Side-chain swaps in a minibinder against a DUF6265 protein

The target was a DUF6265 domain-containing protein from Sphingomonadales.

Target sequence: MRRFLVAAAALASAPAAAADFAWMSGCWQQTREDRWTEECWTVPRAGQLMGSGRSGDASGVRSFEFMRIAPGEDGVPVFWGAPGGSPAVPFRQVSTGAREVVFENPVHDFPTRVRYWRDGETLNAEISGREGTKSMSWRFVRM

Starting binder: MSGLTERQRRFVERFVRRFRAAVDANDKAALRRLERELQAFADSGEASLAFYEALWDALFEIHKAQGGPPMSASKVVGLFVRLRREYEESQQ

Predicted structure:
């Protein structure tokens, strides 16, 4: 696969509408071999979305997490992830596009980066470590 | 596993096998024991860059194969990343 240089065309335009992440809303699934993963997001209200994830196999649910996206104190969107009901870990938005968003927390152990984007009808997610090392990805379709 | 002492090699092989078993069984108590053992090995001063490199690929592939939700990363994986980072910083 060839890498394309993404030329940053910095067109100064009117401020973009606040990202509302509606393109993430809905329930999404991936099945690989004997494992399934699900992730659901509410429609946004004032920039806030509530999310849930879980995974398992034929015998049942093996793991879950709760998530939230909401404006931080300075108005910049923050993703909070709470695997297994553990205290939520915040990741601050560092970039966004029409149907893409990247959140980072450089002081977290792993992951330090969470990315979501749409590709056609899919919702895609990726987590990775510092400098993009060691990544995991999901390709979800609507349930 | 080139570049490892015999003690490092034995630790890596045993740790990886037990991590796979604990993940497969969803055994939280075993996972917590593994965290303590990894911390103790790092604290002993026996870890090296070669040790962390040998362990990392195996741990990450086991975690990746589990296929959980995006933020369900194992605490063992998180601990590993922190310990390796601290080791690398201590070598500067």
């Amino acid at each position: 696969m060839r890498r394309f240089l993404v030329a940053a065309a910095a067109l100064a335009s009117a401020p973009a509408a606040a990202a509302d992440f509606a393109w993430m809303s809905g329930c999404w699934q991936q099945t690989r071999e004997d494992r399934w993963t699900e992730e659901c997001w509410t429609v946004p209200r004032a920039g806030q979305l509530m999310g849930s994830g879980r995974s398992g196999d034929a015998s049942g649910v093996r793991s879950f997490e709760f998530m939230r996206i909401a404006p931080g104190e300075d108005g910049v969107p923050v993703f909070w992830g709470a695997p297994g009901g553990s205290p939520a870990v915040p990741f601050r938005q560092v970039s966004t596009g029409a149907r893409e968003v990247v959140f980072e927390n450089p002081v977290h152990d792993f992951p330090t980066r969470v990315r979501y984007w749409r590709d056609g009808e899919t919702l895609n997610a990726e987590i990775s470590g510092r400098e993009g090392t060691k990544s995991m990805s999901w390709r979800f379709v609507r349930m | 596993m080139s570049g490892l002492t015999e003690r490092q090699r034995r630790f890596v092989e045993r740790f990886v096998r037990r991590f796979r078993a604990a993940v497969d069984a969803n055994d939280k108590a075993a996972l917590r024991r593994l965290e303590r053992e990894l911390q103790a090995f790092a604290d002993s001063g026996e870890a090296s860059l070669a040790f962390y490199e040998a362990l990392w690929d195996a741990l990450f592939e086991i975690h990746k194969a589990q296929g959980g939700p995006p933020m369900s990363a194992s605490k063992v994986v998180g601990l590993f990343v922190r310990l390796r980072r601290e080791y690398e910083e201590s070598q500067q």

All structures and binding effects here came from computation, not measurement.

The first design combined D24I, F60Y and P69T. In the starting binder, the initial reference, D24's backbone hydrogen-bonded to target R62, F60 lay against target F110, K134, S135 and M136, and loop residue P69 covered target G53, R54 and E65. Predicted recognition of the target was poorer than in the reference. No reliable pose emerged to explain why.

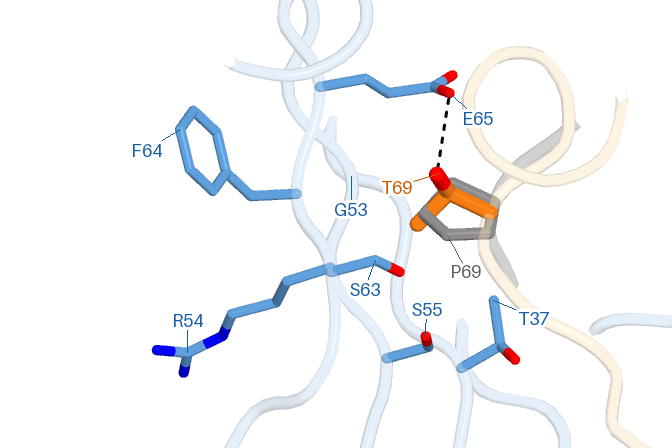
P69T near target R54, S55 and E65, with the old side chain gray, the new one orange and target residues blue. In every panel, a dashed line is a polar contact in that particular model; the text counts only contacts that most of the models share.

Next came D57Q, M71Q and R82L. Helical D57 and R82 formed salt bridges with target K134 and D109, while loop residue M71 nestled among target F79, F91 and P111. The variant was predicted to associate far less readily than the reference. Its placement was uncertain, but losing charge pairs while making a hydrophobic contact polar was plausibly costly.

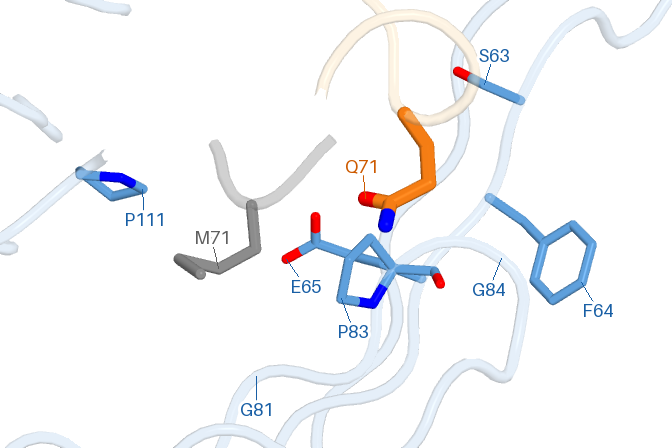
M71Q, laid onto the earlier pose, near target E65, G81 and P111.

V23A, P70L and G78Q followed. V23's backbone bonded to target R62, loop residue P70 touched target E39 and W138, and G78 grazed target D109 and F110. In the prediction, this variant seemed to bind more strongly, and it became the reference. A23 kept its bond and Q78 made no lasting contact. L70 reached target Y116, A125, I127 and W138, and its backbone bonded to target E65. Leucine probably helped by filling a hydrophobic patch and supplying the backbone NH that proline lacks, though it was not tested alone.

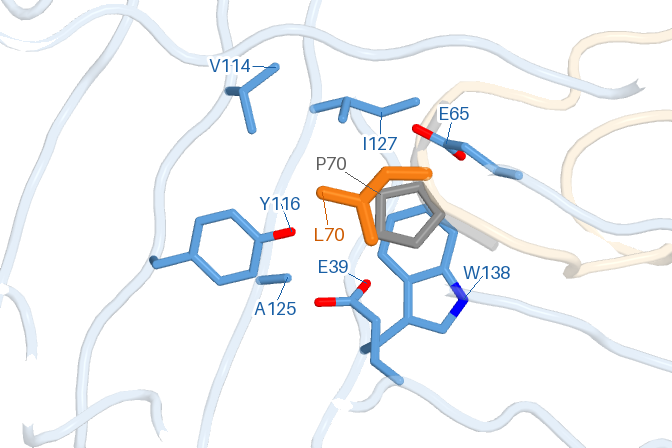
P70L among target Y116, A125, I127 and W138.

D24M, N26E and L70Y altered that leucine and two residues beside target R62. Carrying them, the binder formed a far weaker predicted interaction than the reference. No dependable pose was found; tyrosine may have been too bulky or polar for the patch.

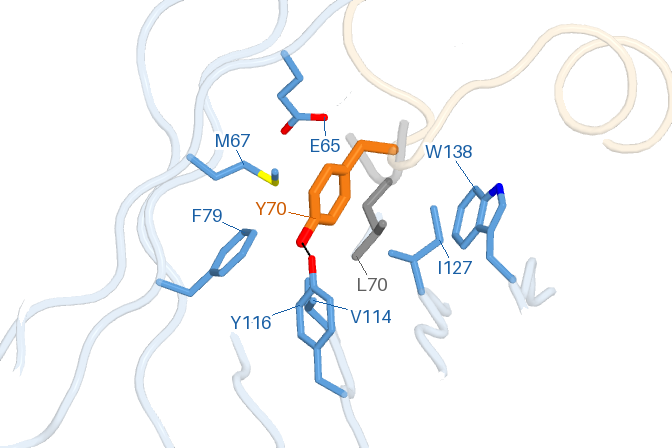
L70Y near target F79, Y116 and W138.

K64E, L70M and R82M changed the same leucine, a lysine resting on target M136 and an arginine now just brushing target D109. By prediction, the set was likely a large setback. Without a trustworthy pose, the charge changes and methionine's greater flexibility all remained possible causes.

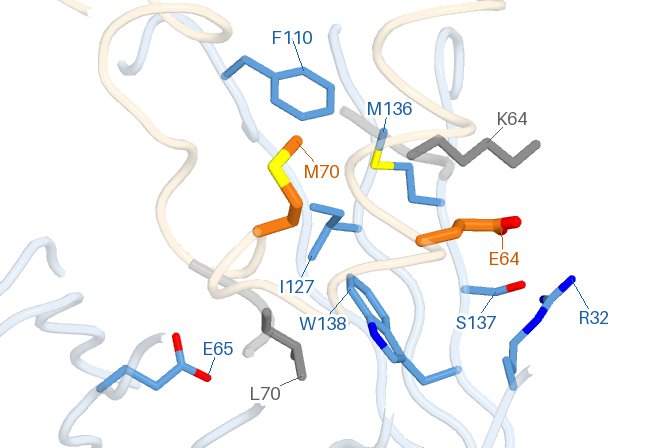
L70M and K64E near target I127, M136 and W138.

Another design joined F60D, Q66M and L70F. Besides the leucine, it replaced the ring lying on target F110 and M136 and a glutamine hydrogen-bonded to target R62. The computed verdict was a severely impaired binder. No clear pose resulted, though aspartate would be expected to suit that nonpolar surface poorly.

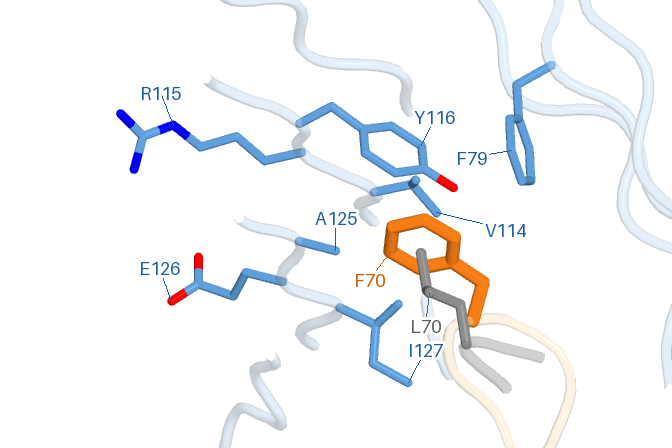
L70F near target V114, Y116 and I127.

D57E, L70I and R85K exchanged the leucine and the salt-bridge partners of target K134 and D109. Predicted recognition roughly equalled that of the reference, which was retained. Both bridges survived, K85 added a bond to the backbone of target V107, and I70 kept leucine's contacts. Preserving charge and aliphatic character apparently sufficed.

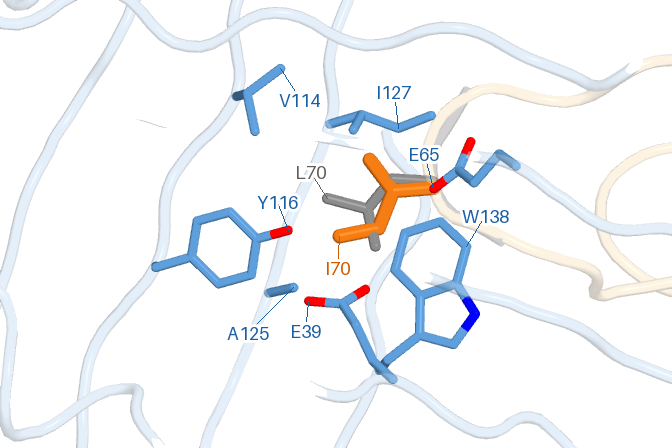
L70I among target Y116, A125, I127 and W138.

Q66N, P69L and M71F came next. Q66 bonded to target R62, P69 lay across target strand segments G53–S55 and S63–E65, and M71 touched target P83, F91 and P111. The variant was expected to associate less readily than the reference. Those contacts persisted and F71 added target F79 and V114, but binder H63 left target M136. The contacts did not clearly explain the decline.

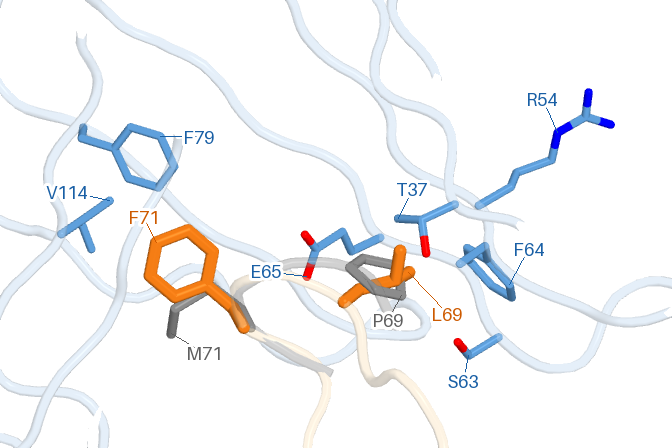
M71F and P69L near target R54, E65, F79 and V114.

F60Y and R85F changed the ring on target F110 and the arginine paired with target D109. In the model, the variant seemed to bind far less strongly than the reference, and it had no reliable pose. Phenylalanine cannot form the salt bridge, and tyrosine's hydroxyl may also have hurt, since both designs containing Y60 lost ground.

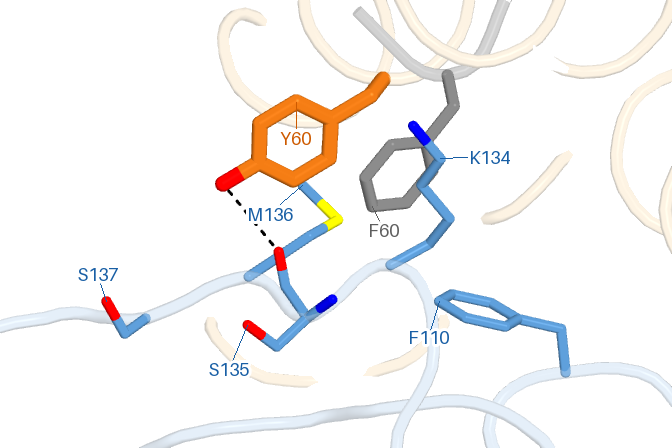
F60Y near target F110, K134 and M136.

K64S, L70Y and S72E replaced the lysine on target M136, the leucine on the hydrophobic patch and a loop serine skimming target S63. With these swaps, the modelled interaction was weaker than the reference's. E72 gained contacts with target S63 and E65, but S64 and Y70 hardly engaged the target, again suggesting that tyrosine fitted the patch poorly.

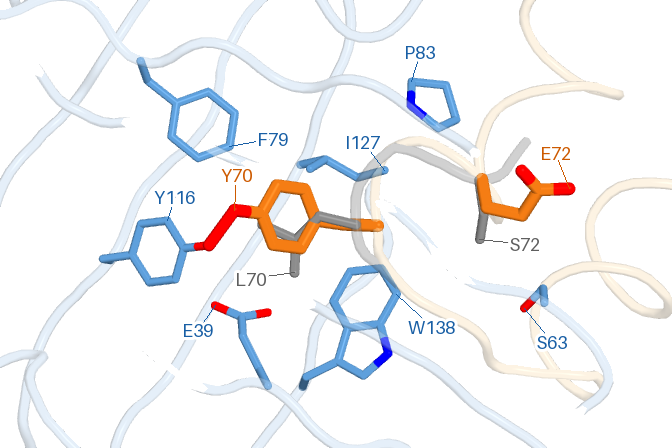
L70Y and S72E near target S63, I127 and W138.

Q66N and M71R revisited the glutamine bonded to target R62 and the methionine against target F91 and P111. The pair was a predicted setback. N66 bonded to target R35 and R62, while R71 bridged to target E39 and bonded to target Y116 but left F91 and P111. The new polar bonds perhaps failed to repay the cost of burying a charge.

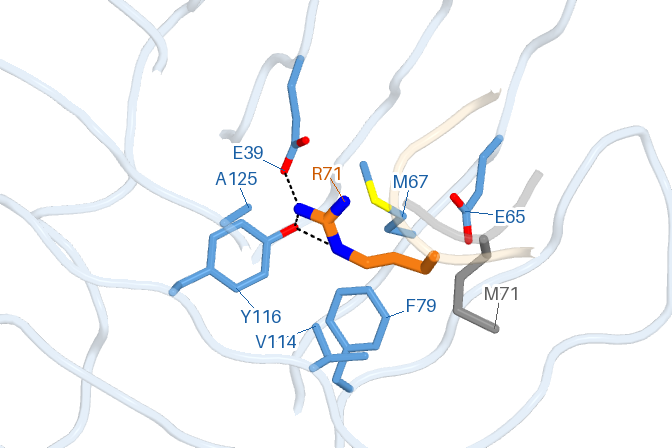
M71R near target E39, F79 and Y116.

D24E and H63F changed two helical residues, one grazing target R35 and R62, the other resting on target M136. The computed verdict was an improved binder, which became the reference. E24's backbone bonded to target R62 and F63 stayed on M136. Binder N26 and S72 gained hydrogen bonds, although F60 lost its M136 contact. A nonpolar ring plausibly suited the target's methionine better than histidine did.

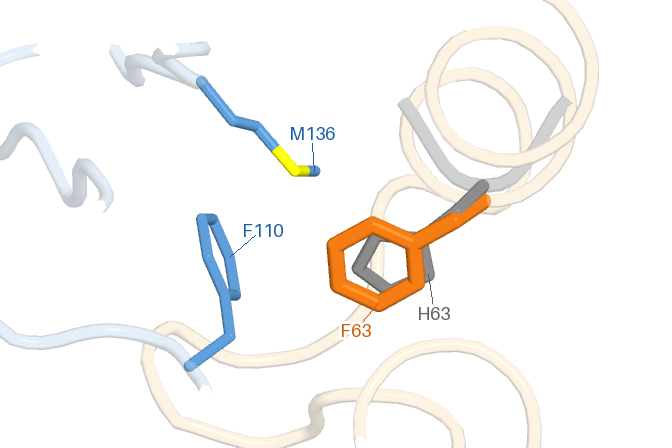
H63F beside target F110 and M136.

Q66E and P69A replaced a glutamine now bonded to target R35 and R62 and the proline spanning the target's strands. Predicted recognition was far poorer than in the reference. E66 formed a salt bridge with target R35, but A69 scarcely reached the surface. Alanine was probably too small to cover the strands.

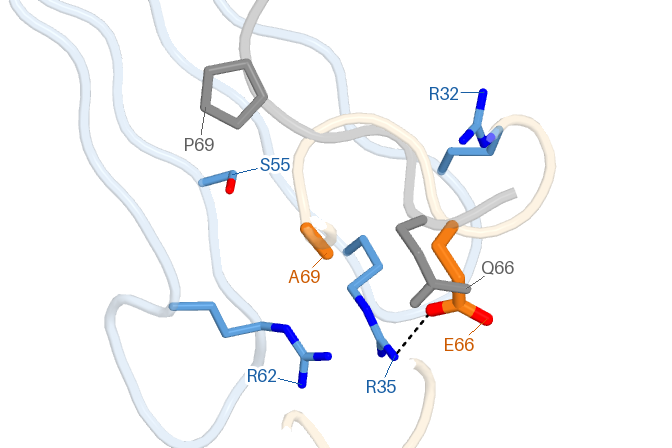
P69A and Q66E near target R35, S55 and R62, with the old binder laid onto the new pose.

E24D and M71P altered residues whose backbones bonded to target R62 and E65, respectively. This variant was computed to associate less readily than the reference. The pose shifted. D24 kept its bond and bridged to target R35, while P71 gave up methionine's contacts for target M136. Proline's short side chain and missing NH offered a likely reason.

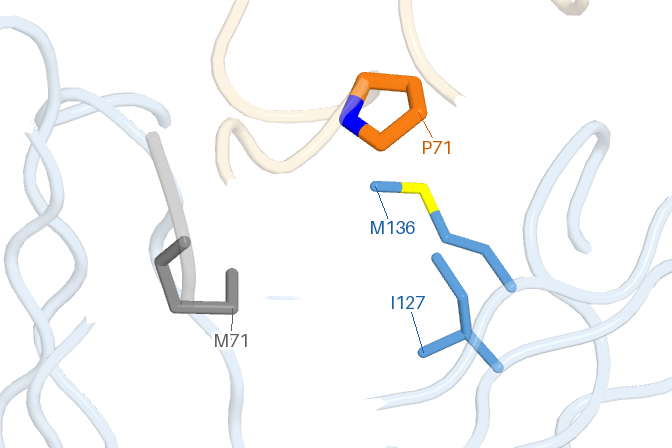
M71P near target I127 and M136, with the old binder laid onto the new pose.

Q66E, P69A and M71P were then combined, changing the contacts with the target's arginines, its strands and its pocket around F91. The variant seemed, by prediction, to bind far less strongly than the reference. E66 bridged to target R35 and R62, but the binder shifted and its loop lost backbone bonds to target T37, E65 and W138. Salt bridges apparently could not replace a well-seated loop.

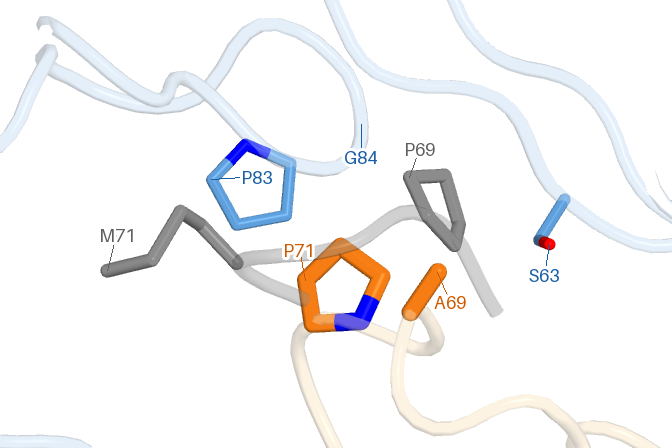
M71P and P69A near target S63, P83 and G84, with the old binder laid onto the new pose.

G67V, P69N and K75Q followed. G67's backbone bonded to target T37, P69 covered the strands, and K75 grazed target S86. Carrying these swaps, the binder formed a stronger predicted interaction and became the reference. V67 added packing against target R35, Q75 had no stable contact, and N69 hydrogen-bonded to target S55 and S63 and the backbone of R54 and S55. Its amide probably satisfied polar groups that proline could only cover.

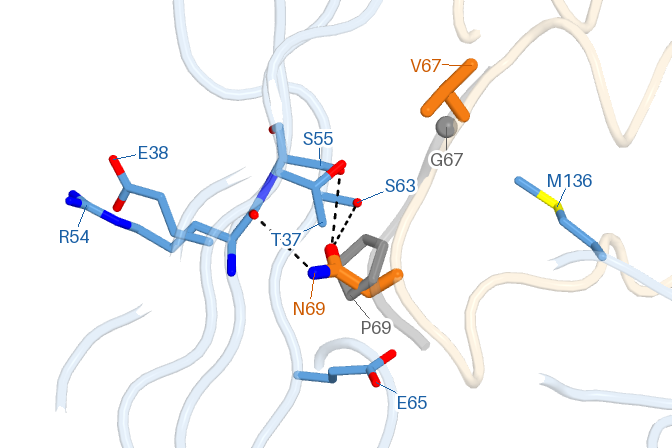
P69N and G67V near target T37, R54, S55 and S63.

E24A, V67K and S72T changed the residues bonded to target R62 and T37 and a serine brushing target E65. In predicted binding, this was likely a setback. T72 bonded to E65, but A24 lost contact and K67 moved to target I127, M136 and W138. Binder N26 and Q66 also lost their bonds to target R62, so loosening that network may have mattered.

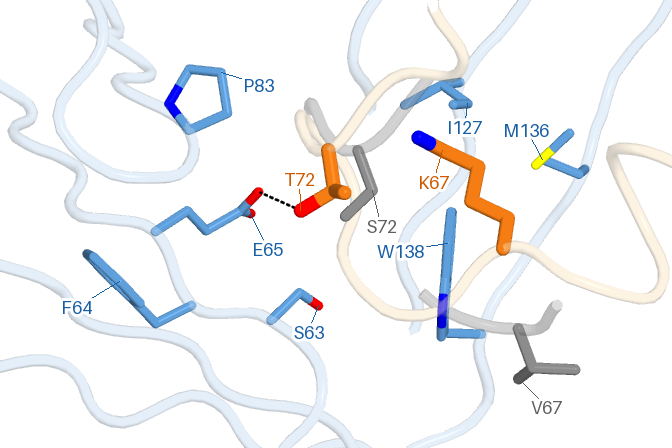
V67K and S72T near target E65, I127, M136 and W138.

E24D, V67G and Q75K reverted the glutamate bonded to target R62, the valine on target R35 and an unengaged glutamine. The computed verdict was a roughly equivalent binder, and the reference stayed. D24 kept the backbone bond, G67 made only glancing contact and K75 made nothing steady. This suggested that F63 and N69, both retained, had supplied most of the gains in the designs that introduced them.

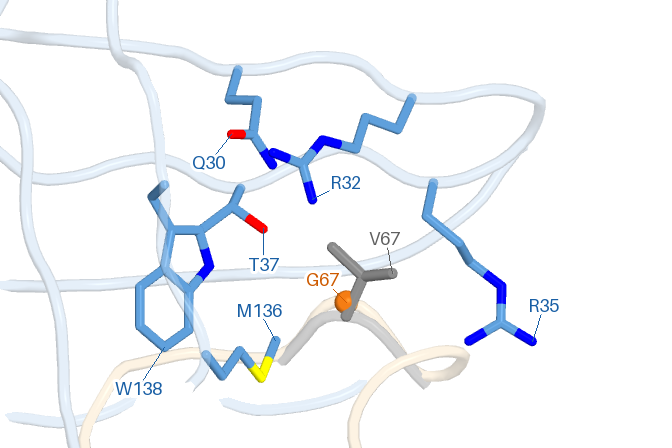
V67G near target R35, T37, M136 and W138.

The best design overall carried V23A, D24E, H63F, G67V, P69N, L70 in place of proline, K75Q and G78Q. It had a confidently modelled interface and was predicted to bind far better than the start.

Final binder: MSGLTERQRRFVERFVRRFRAAAEANDKAALRRLERELQAFADSGEASLAFYEALWDALFEIFKAQVGNLMSASQVVQLFVRLRREYEESQQ

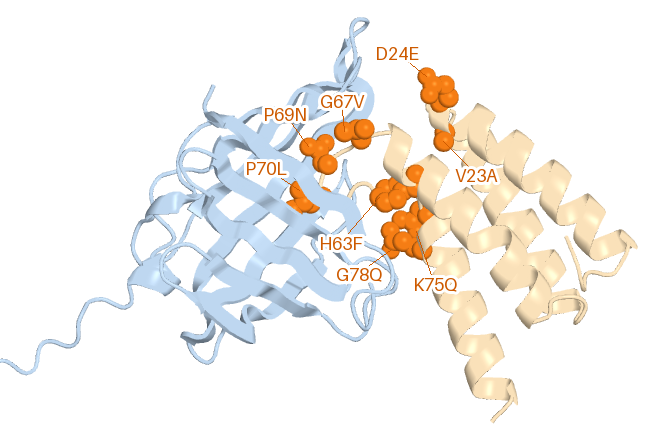
The final complex, with the target pale blue, the binder pale orange and side chains that differ from the start as orange spheres.

The predictions favored a binder whose loop lay along the target's strands, with backbone bonds to target E65 and W138. In that loop they preferred asparagine at 69 for the target's serines, leucine or isoleucine at 70 for the patch around target I127, and methionine at 71 for the pocket by target F91. On the helices they favored phenylalanines at 60 and 63 against target F110 and M136, an acid at 57 facing target K134, a base at 85 facing target D109, and hydrogen bonds to target R62 from Q66 and the region around 24.

Binder positions 24, 67 and 75 allowed some variety. Designs with an aromatic residue or methionine at 70, alanine at 69, or any tested replacement of F60, Q66 or M71 had poorer predicted binding. Those swaps always came with others, but the predictions favored avoiding them, especially where loop packing was traded for extra salt bridges.